Client: Which surface of this Hpt domain protein from Pirellulaceae does my antibody Fv cover?

The target is: MNPTPNSLPDLRQLNQRLALHGVRVQAFLDGLTPRLDQLVRAVAEGNMAEVGRTSHFIHRCCDVYGYDDLAVKAGEVCQAAAACESMEVVGRKVVRLVGAFGRTSEGGQVTMAT

The starting design is: VH: QVQLQQSRAELARPGASVKMSCKASGYTPTIDYMQWVKQRPGQALEWIGYIIINAIYTKNNQKFKDKATLTADKSSSTAYMQLSSLTSDDSAVYYCARSDNKRRYWGQGTTLTVSS VL: DIVLTQSPAILSVTPGDSVSLSCRASQSVGNRLHWYQQRSHESPRLLITYATKLASGIPSRFSGNGSGTDFTLNINSVETEDFGMYFCQQSYSTVLTFGGGTKLEIK

The two are predicted to dock like this:
Amino acid sequence: MNPTPNSLPDLRQLNQRLALHGVRVQAFLDGLTPRLDQLVRAVAEGNMAEVGRTSHFIHRCCDVYGYDDLAVKAGEVCQAAAACESMEVVGRKVVRLVGAFGRTSEGGQVTMAT
Amino acid sequence: QVQLQQSRAELARPGASVKMSCKASGYTPTIDYMQWVKQRPGQALEWIGYIIINAIYTKNNQKFKDKATLTADKSSSTAYMQLSSLTSDDSAVYYCARSDNKRRYWGQGTTLTVSS
Amino acid sequence: DIVLTQSPAILSVTPGDSVSLSCRASQSVGNRLHWYQQRSHESPRLLITYATKLASGIPSRFSGNGSGTDFTLNINSVETEDFGMYFCQQSYSTVLTFGGGTKLEIK
Repeated sequence: MNPTPNSLPDLRQLNQRLALHGVRVQAFLDGLTPRLDQLVRAVAEGNMAEVGRTSHFIHRCCDVYGYDDLAVKAGEVCQAAAACESMEVVGRKVVRLVGAFGRTSEGGQVTMAT
Repeated sequence: QVQLQQSRAELARPGASVKMSCKASGYTPTIDYMQWVKQRPGQALEWIGYIIINAIYTKNNQKFKDKATLTADKSSSTAYMQLSSLTSDDSAVYYCARSDNKRRYWGQGTTLTVSS
Repeated sequence: DIVLTQSPAILSVTPGDSVSLSCRASQSVGNRLHWYQQRSHESPRLLITYATKLASGIPSRFSGNGSGTDFTLNINSVETEDFGMYFCQQSYSTVLTFGGGTKLEIK
């Protein structure tokens, strides 16, 4: 919930903030890529304990940094693992999370470029 | 039941590009995870990267980021790997591989020979 | 990258012998160590996953143990079909790596 400004900010300052935000988003996503790789491999190898741990870490990071869609999807993986759902069910949730990571990274880059 | 069918052996000249394929059949995986591995005689296997076909997400070993491009066709369950700017060091057998639970499936391999 | 060092490089045995193959990682990989067999002109075949778990369809004469940095593949009473190359592979890091292999050959 960001308050709406009641006046127009300096355009140079606004442009600088947008550029910095884009860099921070990409750095955050790049820092989580190893965890995403761990999660994908854990599903492929049938390691539910690791799925739970890794998705929980991703969930907390995304939640703390305000990436709500990613946090919801990672939380669903973590909850499914904790509820002892089948790896088939958990894997489908991981596919949704992985796809969202790809779109978020791509969207951030496109926004910064234009 | 599960089969990974790879494309035919390739002969190429230095500087060219080749695109090889790996078609999966026999079941619908929970994660459509497909890995690529390089094997040269007398050397350790090298992991190139993976693609998740049903999410269109790829991850390359940094060593191969400018060499190998991974793509897929979800409708045909086919993964592709394109190798560019070929050199003799690219001569190898290339495998696709897939994991589920307690099983690992491997294609039969595609041999690439790069010679002048 | 995590280096996996396999020893011995070559192991010559007679069918019926029991053998142990070693894989040592340059840093801890927990239990994320897997063993493959590769016969001449064939694709790799998974034997052991997660250091100790027997893969589907693999005879019980194969077993694995270890954790962290030191891992062992055991073959109890080698059969003629067991000759070939054996590789360990780690899945702990983002970059998957393989050992250089141990060749199991007939004495």

Consultant: It covers a mostly helical face, where a valine-rich patch (V40, V43, V94, V95, V98) lies beside the charged D37, R41 and E45. Every structure and binding effect here is computed, not measured. Numbering runs sequentially along each chain. Binder residues are marked heavy or light, and the rest are the target's.

Client: What about heavy I52S with heavy Y57W? The original residues rest on V40 and V98, respectively.

Consultant: That variant comes out behind the start in the prediction, with no reliable pose. Serine may give up hydrophobic packing, or tryptophan may crowd the helix; the pair cannot separate these effects.

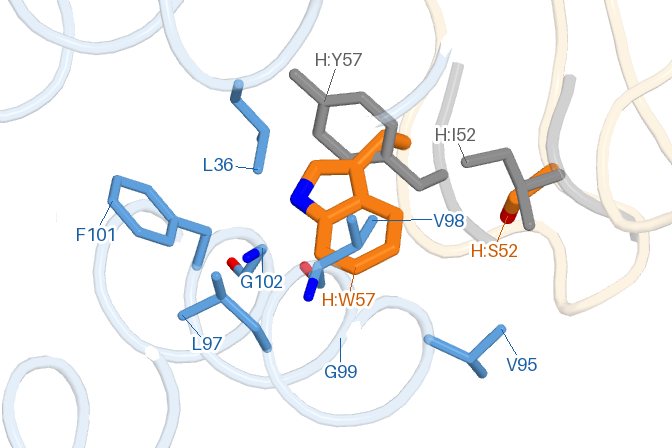
Heavy I52S and Y57W are overlaid on the earlier pose near target V95, V98 and F101, with old side chains gray, new ones orange and target residues blue. Only one of the repeated predictions is pictured each time, with dashes for its possible hydrogen bonds; the description keeps to bonds found in a majority of the models.

Client: And light T94W? The threonine touches D37, and its backbone hydrogen-bonds to R41.

Consultant: It is predicted to be harmless, without being helpful. Tryptophan lies against P34 and D37, but the backbone bond disappears and the pose shifts, loosening heavy-chain contacts with V40, A44 and E45. Gains and losses plausibly cancel, and the start remains the working design.

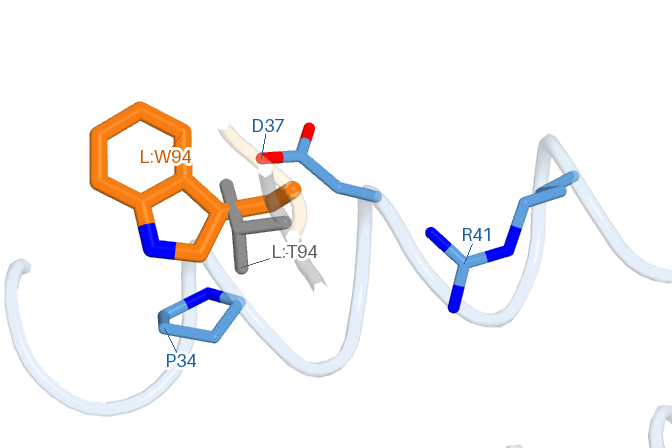
Light T94W is shown with target P34, D37 and R41.

Client: How about heavy S99K plus light S93E? The heavy serine touches A44, while the light serine's backbone bonds to R41.

Consultant: They finish about level by the score. The lysine forms a salt bridge with E45, but heavy R104 loses its own as the pose shifts, and the new glutamate only grazes R41. Trading one bridge for another may gain nothing.

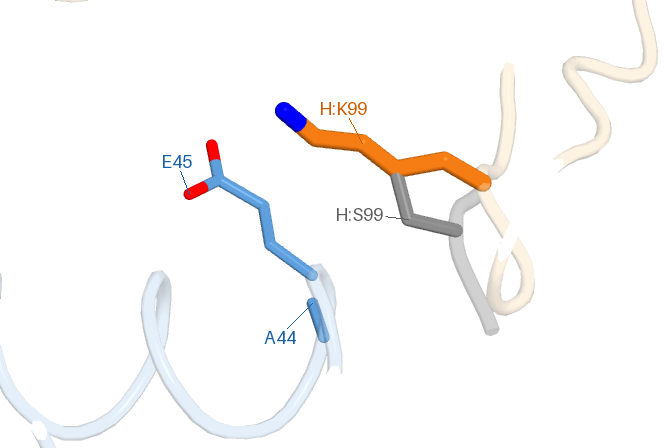
Heavy S99K appears beside target A44 and E45.

Client: Suppose we combine light Y50F and light S93Y? Light Y50 hydrogen-bonds to E45 and touches N47, and light S93 has that R41 bond.

Consultant: Binding is about as likely, by the model. Phenylalanine still touches E45 but lacks the bonding hydroxyl, and the new tyrosine hardly reaches R41. In the shifted pose light R32 pairs with E45, which may compensate.

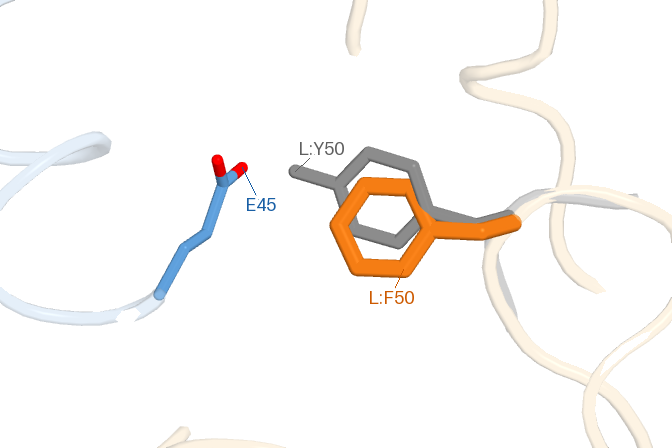
Light Y50F is shown at target E45, with the old binder overlaid on the new pose.

Client: What happens with heavy I31P and light L96G? The isoleucine sits against V43, G91, V94 and V95, and the leucine against R41.

Consultant: Together they are predicted to be harmful, and no dependable pose emerges. Both reduce hydrophobic bulk, and proline or glycine can change a loop's shape, so either could be responsible.

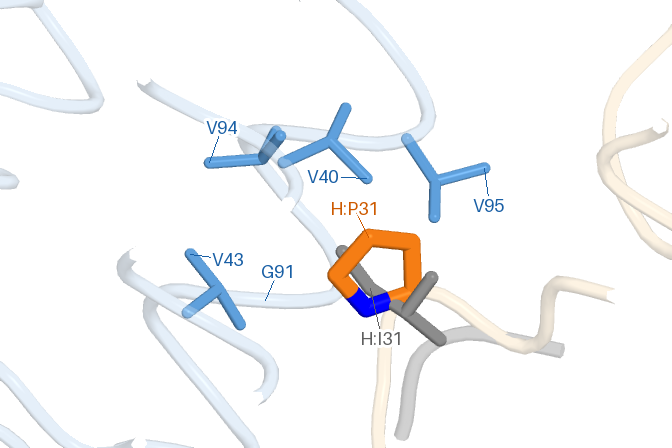
Heavy I31P is drawn among target V40, V43, G91, V94 and V95.

Client: And heavy I52D with light Y92F? Heavy I52 contacts V40, while light Y92 just brushes Q38.

Consultant: This variant is inferior by the score, and its placement is uncertain. Burying a carboxylate against valine is the likelier cost, although that mutation is not isolated.

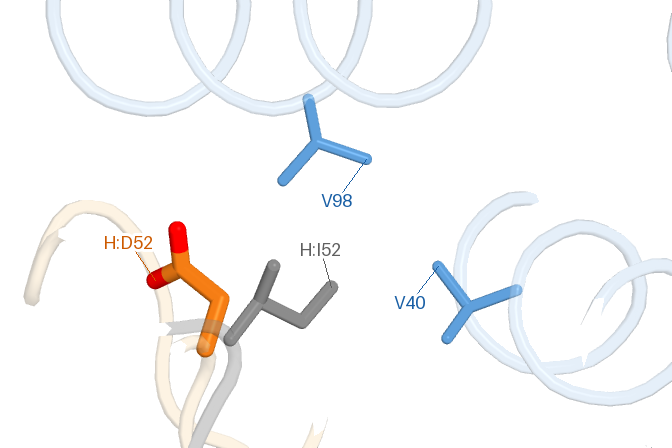
Heavy I52D is overlaid on the earlier pose beside target V40 and V98.

Client: Light R32 forms a salt bridge with E50 but also lies near the positive R53. What does light R32L do?

Consultant: The prediction hardly moves. Leucine makes no lasting target contact, while light T94 picks up P34. Losing an attraction and a repulsion together may balance out.

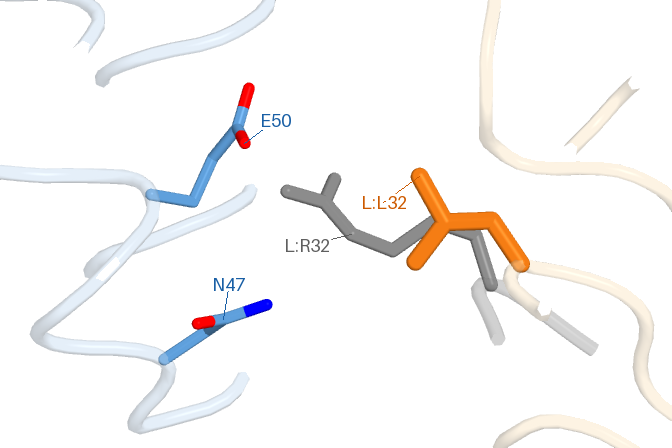
Light R32L is shown with target N47 and E50.

Client: What about heavy Y50D? That tyrosine hydrogen-bonds to D37 and leans on both D37 and V40.

Consultant: The variant is less likely to bind, by the model, and has no trustworthy pose. Aspartate removes the ring and would probably put a negative charge near D37.

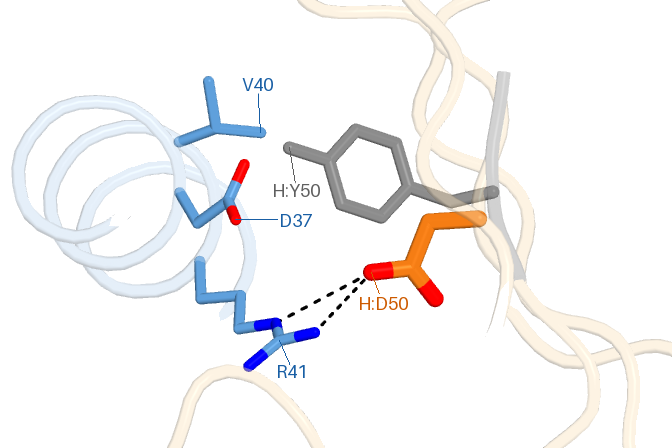
Heavy Y50D appears with target D37, V40 and R41.

Client: Then heavy Y50L with light S93Y, changing that same tyrosine and the serine bonded to R41?

Consultant: It falls behind in the prediction, again without a settled pose. Light S93Y is tolerated in another pairing, so suspicion rests on the leucine. Since leucine is uncharged, the shared problem at heavy 50 may be losing tyrosine's ring and hydroxyl.

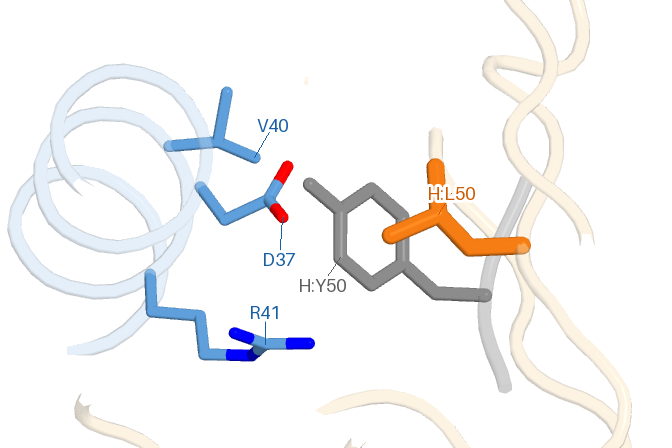
Heavy Y50L is drawn beside target D37, V40 and R41.

Client: Heavy K59 lies against T33 and D37. How does heavy K59H fare?

Consultant: It roughly ties by the score. Histidine hydrogen-bonds to D37 but leaves T33, and the bridge from heavy R104 to E45 goes. Those losses may offset the new bond.

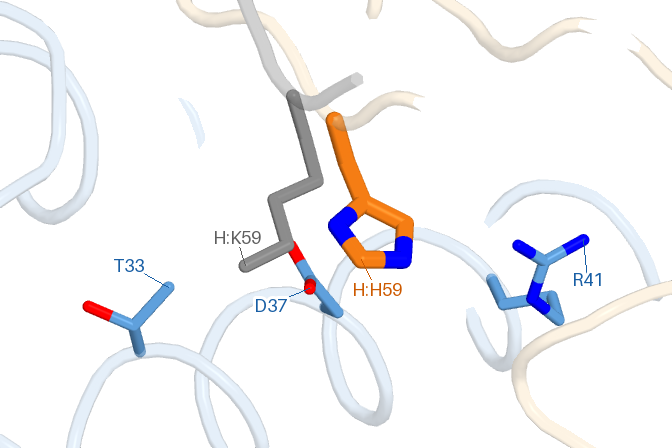
Heavy K59H is shown near target T33, D37 and R41.

Client: And heavy Y33N with heavy Y57F? The first tyrosine covers V40 and A44, the second V98.

Consultant: The pair is predicted to be neutral. Asparagine scarcely meets V40, whereas phenylalanine reaches both V98 and F101 in a shifted pose. Packing gained at one site may replace packing lost at the other.

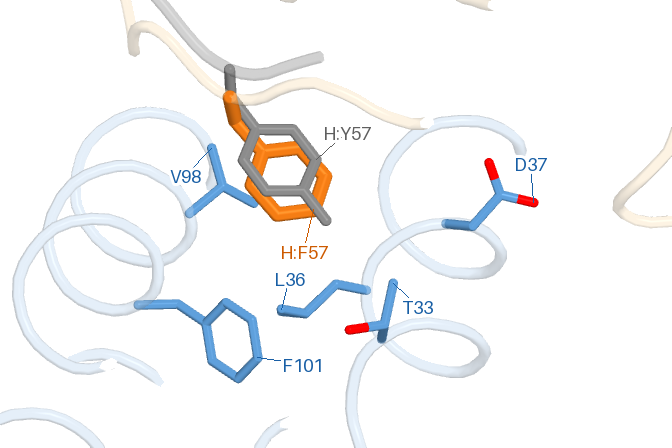
Heavy Y57F appears with target L36, V98, F101 and their neighbors.

Client: What of heavy T30I plus heavy N101E? The threonine touches E88 and G91, and the asparagine shares a backbone-to-backbone hydrogen bond with A44.

Consultant: That combination comes out behind in the prediction. With no reliable pose, the contacts cannot say why or which mutation matters.

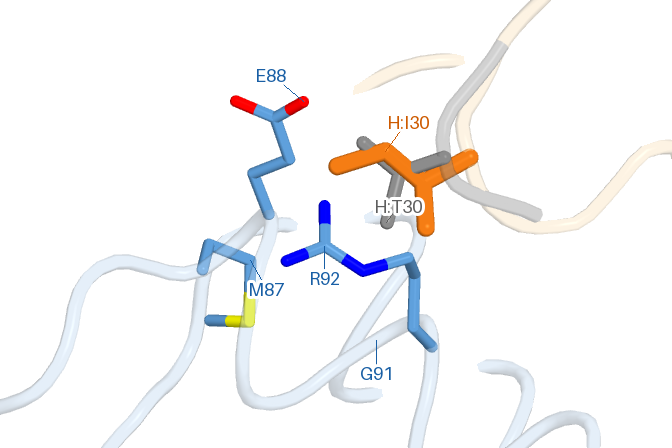
Heavy T30I is drawn beside target M87, E88, G91 and R92.

Client: And heavy T30K alone, at that same contact with E88 and G91?

Consultant: It is about even by the score, though its pose is uncertain, so a salt bridge to E88 cannot be assumed. The working design is still the start.

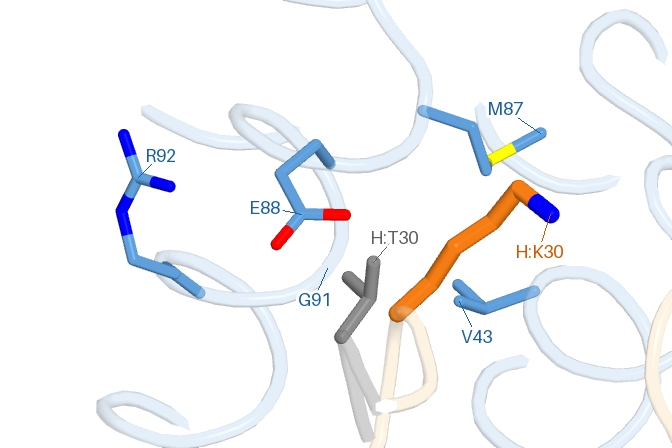
Heavy T30K is shown near target V43, E88, G91 and R92.

Client: How about heavy I56N with heavy S99Q? The isoleucine has no stable target contact, and the serine touches A44.

Consultant: This variant comes out ahead in the prediction and becomes the working design. Asparagine also stays off the target, glutamine only skims A44 and E45, and heavy T30 gains R92. That contact also appears in neutral variants, so the contacts leave the gain unexplained, and neither mutation can take sole credit.

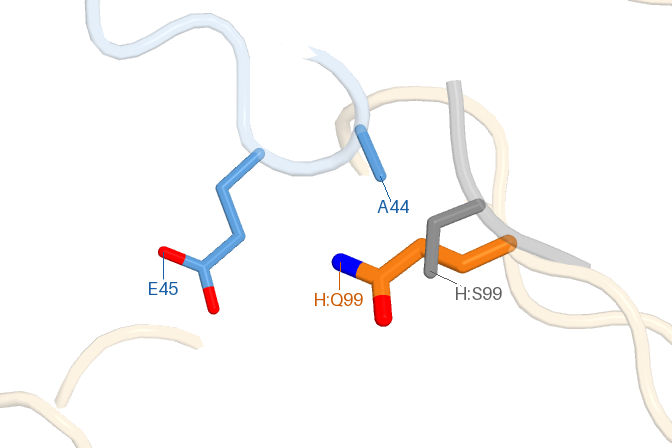
Heavy S99Q appears beside target A44 and E45.

Client: On that background, light T94 bonds to R41 through its backbone. What does light T94S do?

Consultant: It is predicted to be helpful, and it is kept. Serine preserves that bond and adds a hydrogen bond to D37, while heavy I31 trades V94 for V40. Without threonine's methyl group, the hydroxyl may turn more easily toward the carboxylate.

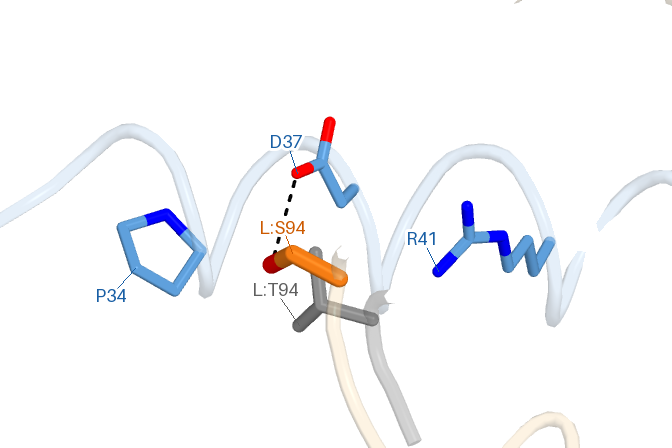
Light T94S is drawn with target P34, D37 and R41.

Client: And heavy I52V, where the isoleucine rests on V40?

Consultant: The variant is more likely to bind, by the model, so valine joins the working design. It still touches V40, heavy Y33 now lies against R41 and hydrogen-bonds to it, and heavy A55 reaches V98. Valine may let its neighbors settle closer while keeping the nonpolar character that serine and aspartate lack.

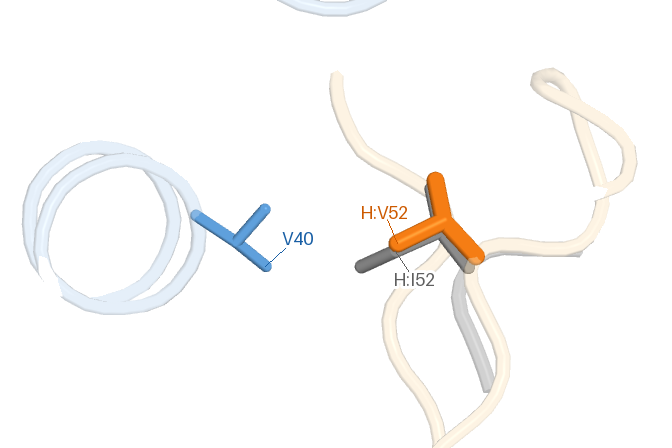
Heavy I52V is shown at target V40.

Client: What about heavy I31F with heavy N54Q? The isoleucine now touches V40, V43, A44 and V95, and the asparagine touches V95.

Consultant: The pair is superior by the score, and both carry forward. Phenylalanine spans V40, V43, A44, G91 and V94, while glutamine keeps V95. Some contacts go, including heavy A55 with V98 and the backbone bond from heavy N101 to A44. Broader hydrophobic coverage may outweigh them, though the ring's contribution is not isolated.

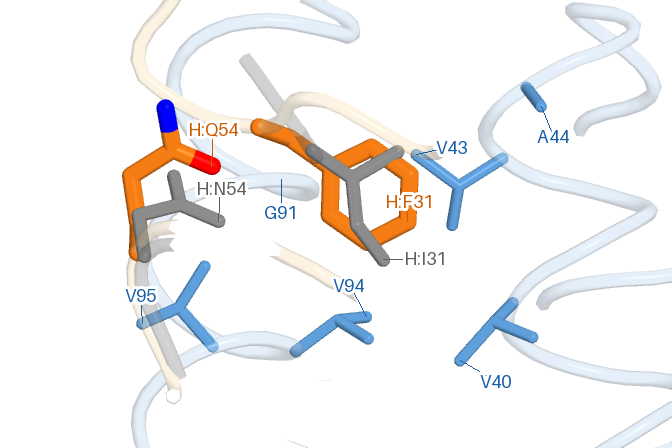
Heavy I31F and N54Q appear among target V40, V43, A44, G91, V94 and V95.

Client: And heavy T30V with heavy Q99E? The threonine now touches E88 and R92 and hydrogen-bonds to E88's backbone, while the glutamine rests on A44.

Consultant: They draw about level in the prediction and are not adopted. Valine keeps the packing without the hydrogen bond, and glutamate stays on A44 but lies near the like-charged E45. Heavy N101 regains its backbone bond to A44, perhaps offsetting those costs.

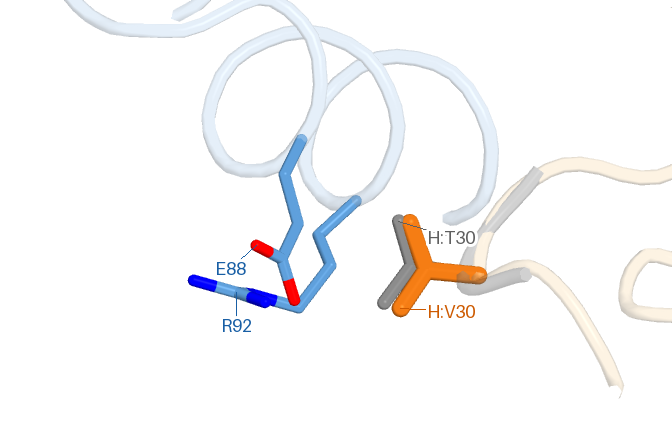
Heavy T30V is drawn beside target E88 and R92.

Client: Which design is best overall?

Consultant: The one carrying heavy I31F, I52V, N54Q, I56N and S99Q with light T94S. It comes out far ahead of the start in the prediction, and its interface is modelled with confidence.

Its sequence is: VH: QVQLQQSRAELARPGASVKMSCKASGYTPTFDYMQWVKQRPGQALEWIGYIVIQANYTKNNQKFKDKATLTADKSSSTAYMQLSSLTSDDSAVYYCARQDNKRRYWGQGTTLTVSS VL: DIVLTQSPAILSVTPGDSVSLSCRASQSVGNRLHWYQQRSHESPRLLITYATKLASGIPSRFSGNGSGTDFTLNINSVETEDFGMYFCQQSYSSVLTFGGGTKLEIK

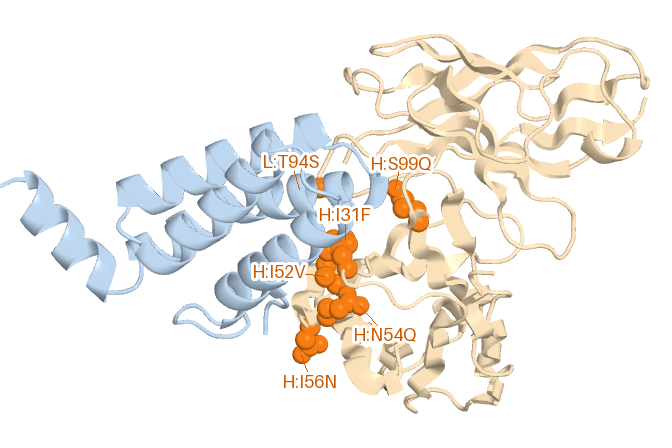
The whole final complex shows the target in pale blue and the binder in pale orange, with side chains that differ from the start as orange spheres.

Client: So what does this target want from a binder?

Consultant: The predictions favor nonpolar cover over the valine patch: a large hydrophobe such as phenylalanine at heavy 31, a compact valine at heavy 52 against V40, and tyrosine or phenylalanine at heavy 57 against V98 and F101. Heavy Q54 and heavy A55 border V95.

Along the charged edge, they favor well-placed hydroxyls. Heavy Y50 and light S94 bond to D37, while heavy Y33 and the backbones of light S93 and S94 hold R41, with light L96 alongside. Light Y50 and light R32 engage E45, though both tolerate substitution in the starting design. Heavy N56 and Q99 are supported only as a pair, as are heavy F31 and Q54.

The predictions argue against replacing heavy Y50. From paired mutations, they also caution against polar residues at heavy 52, heavy I31P with light L96G, and heavy T30I with heavy N101E. No variant that adds a charged side chain improves predicted binding, so close fit and neutral hydrogen-bonding groups look the more promising route on this surface.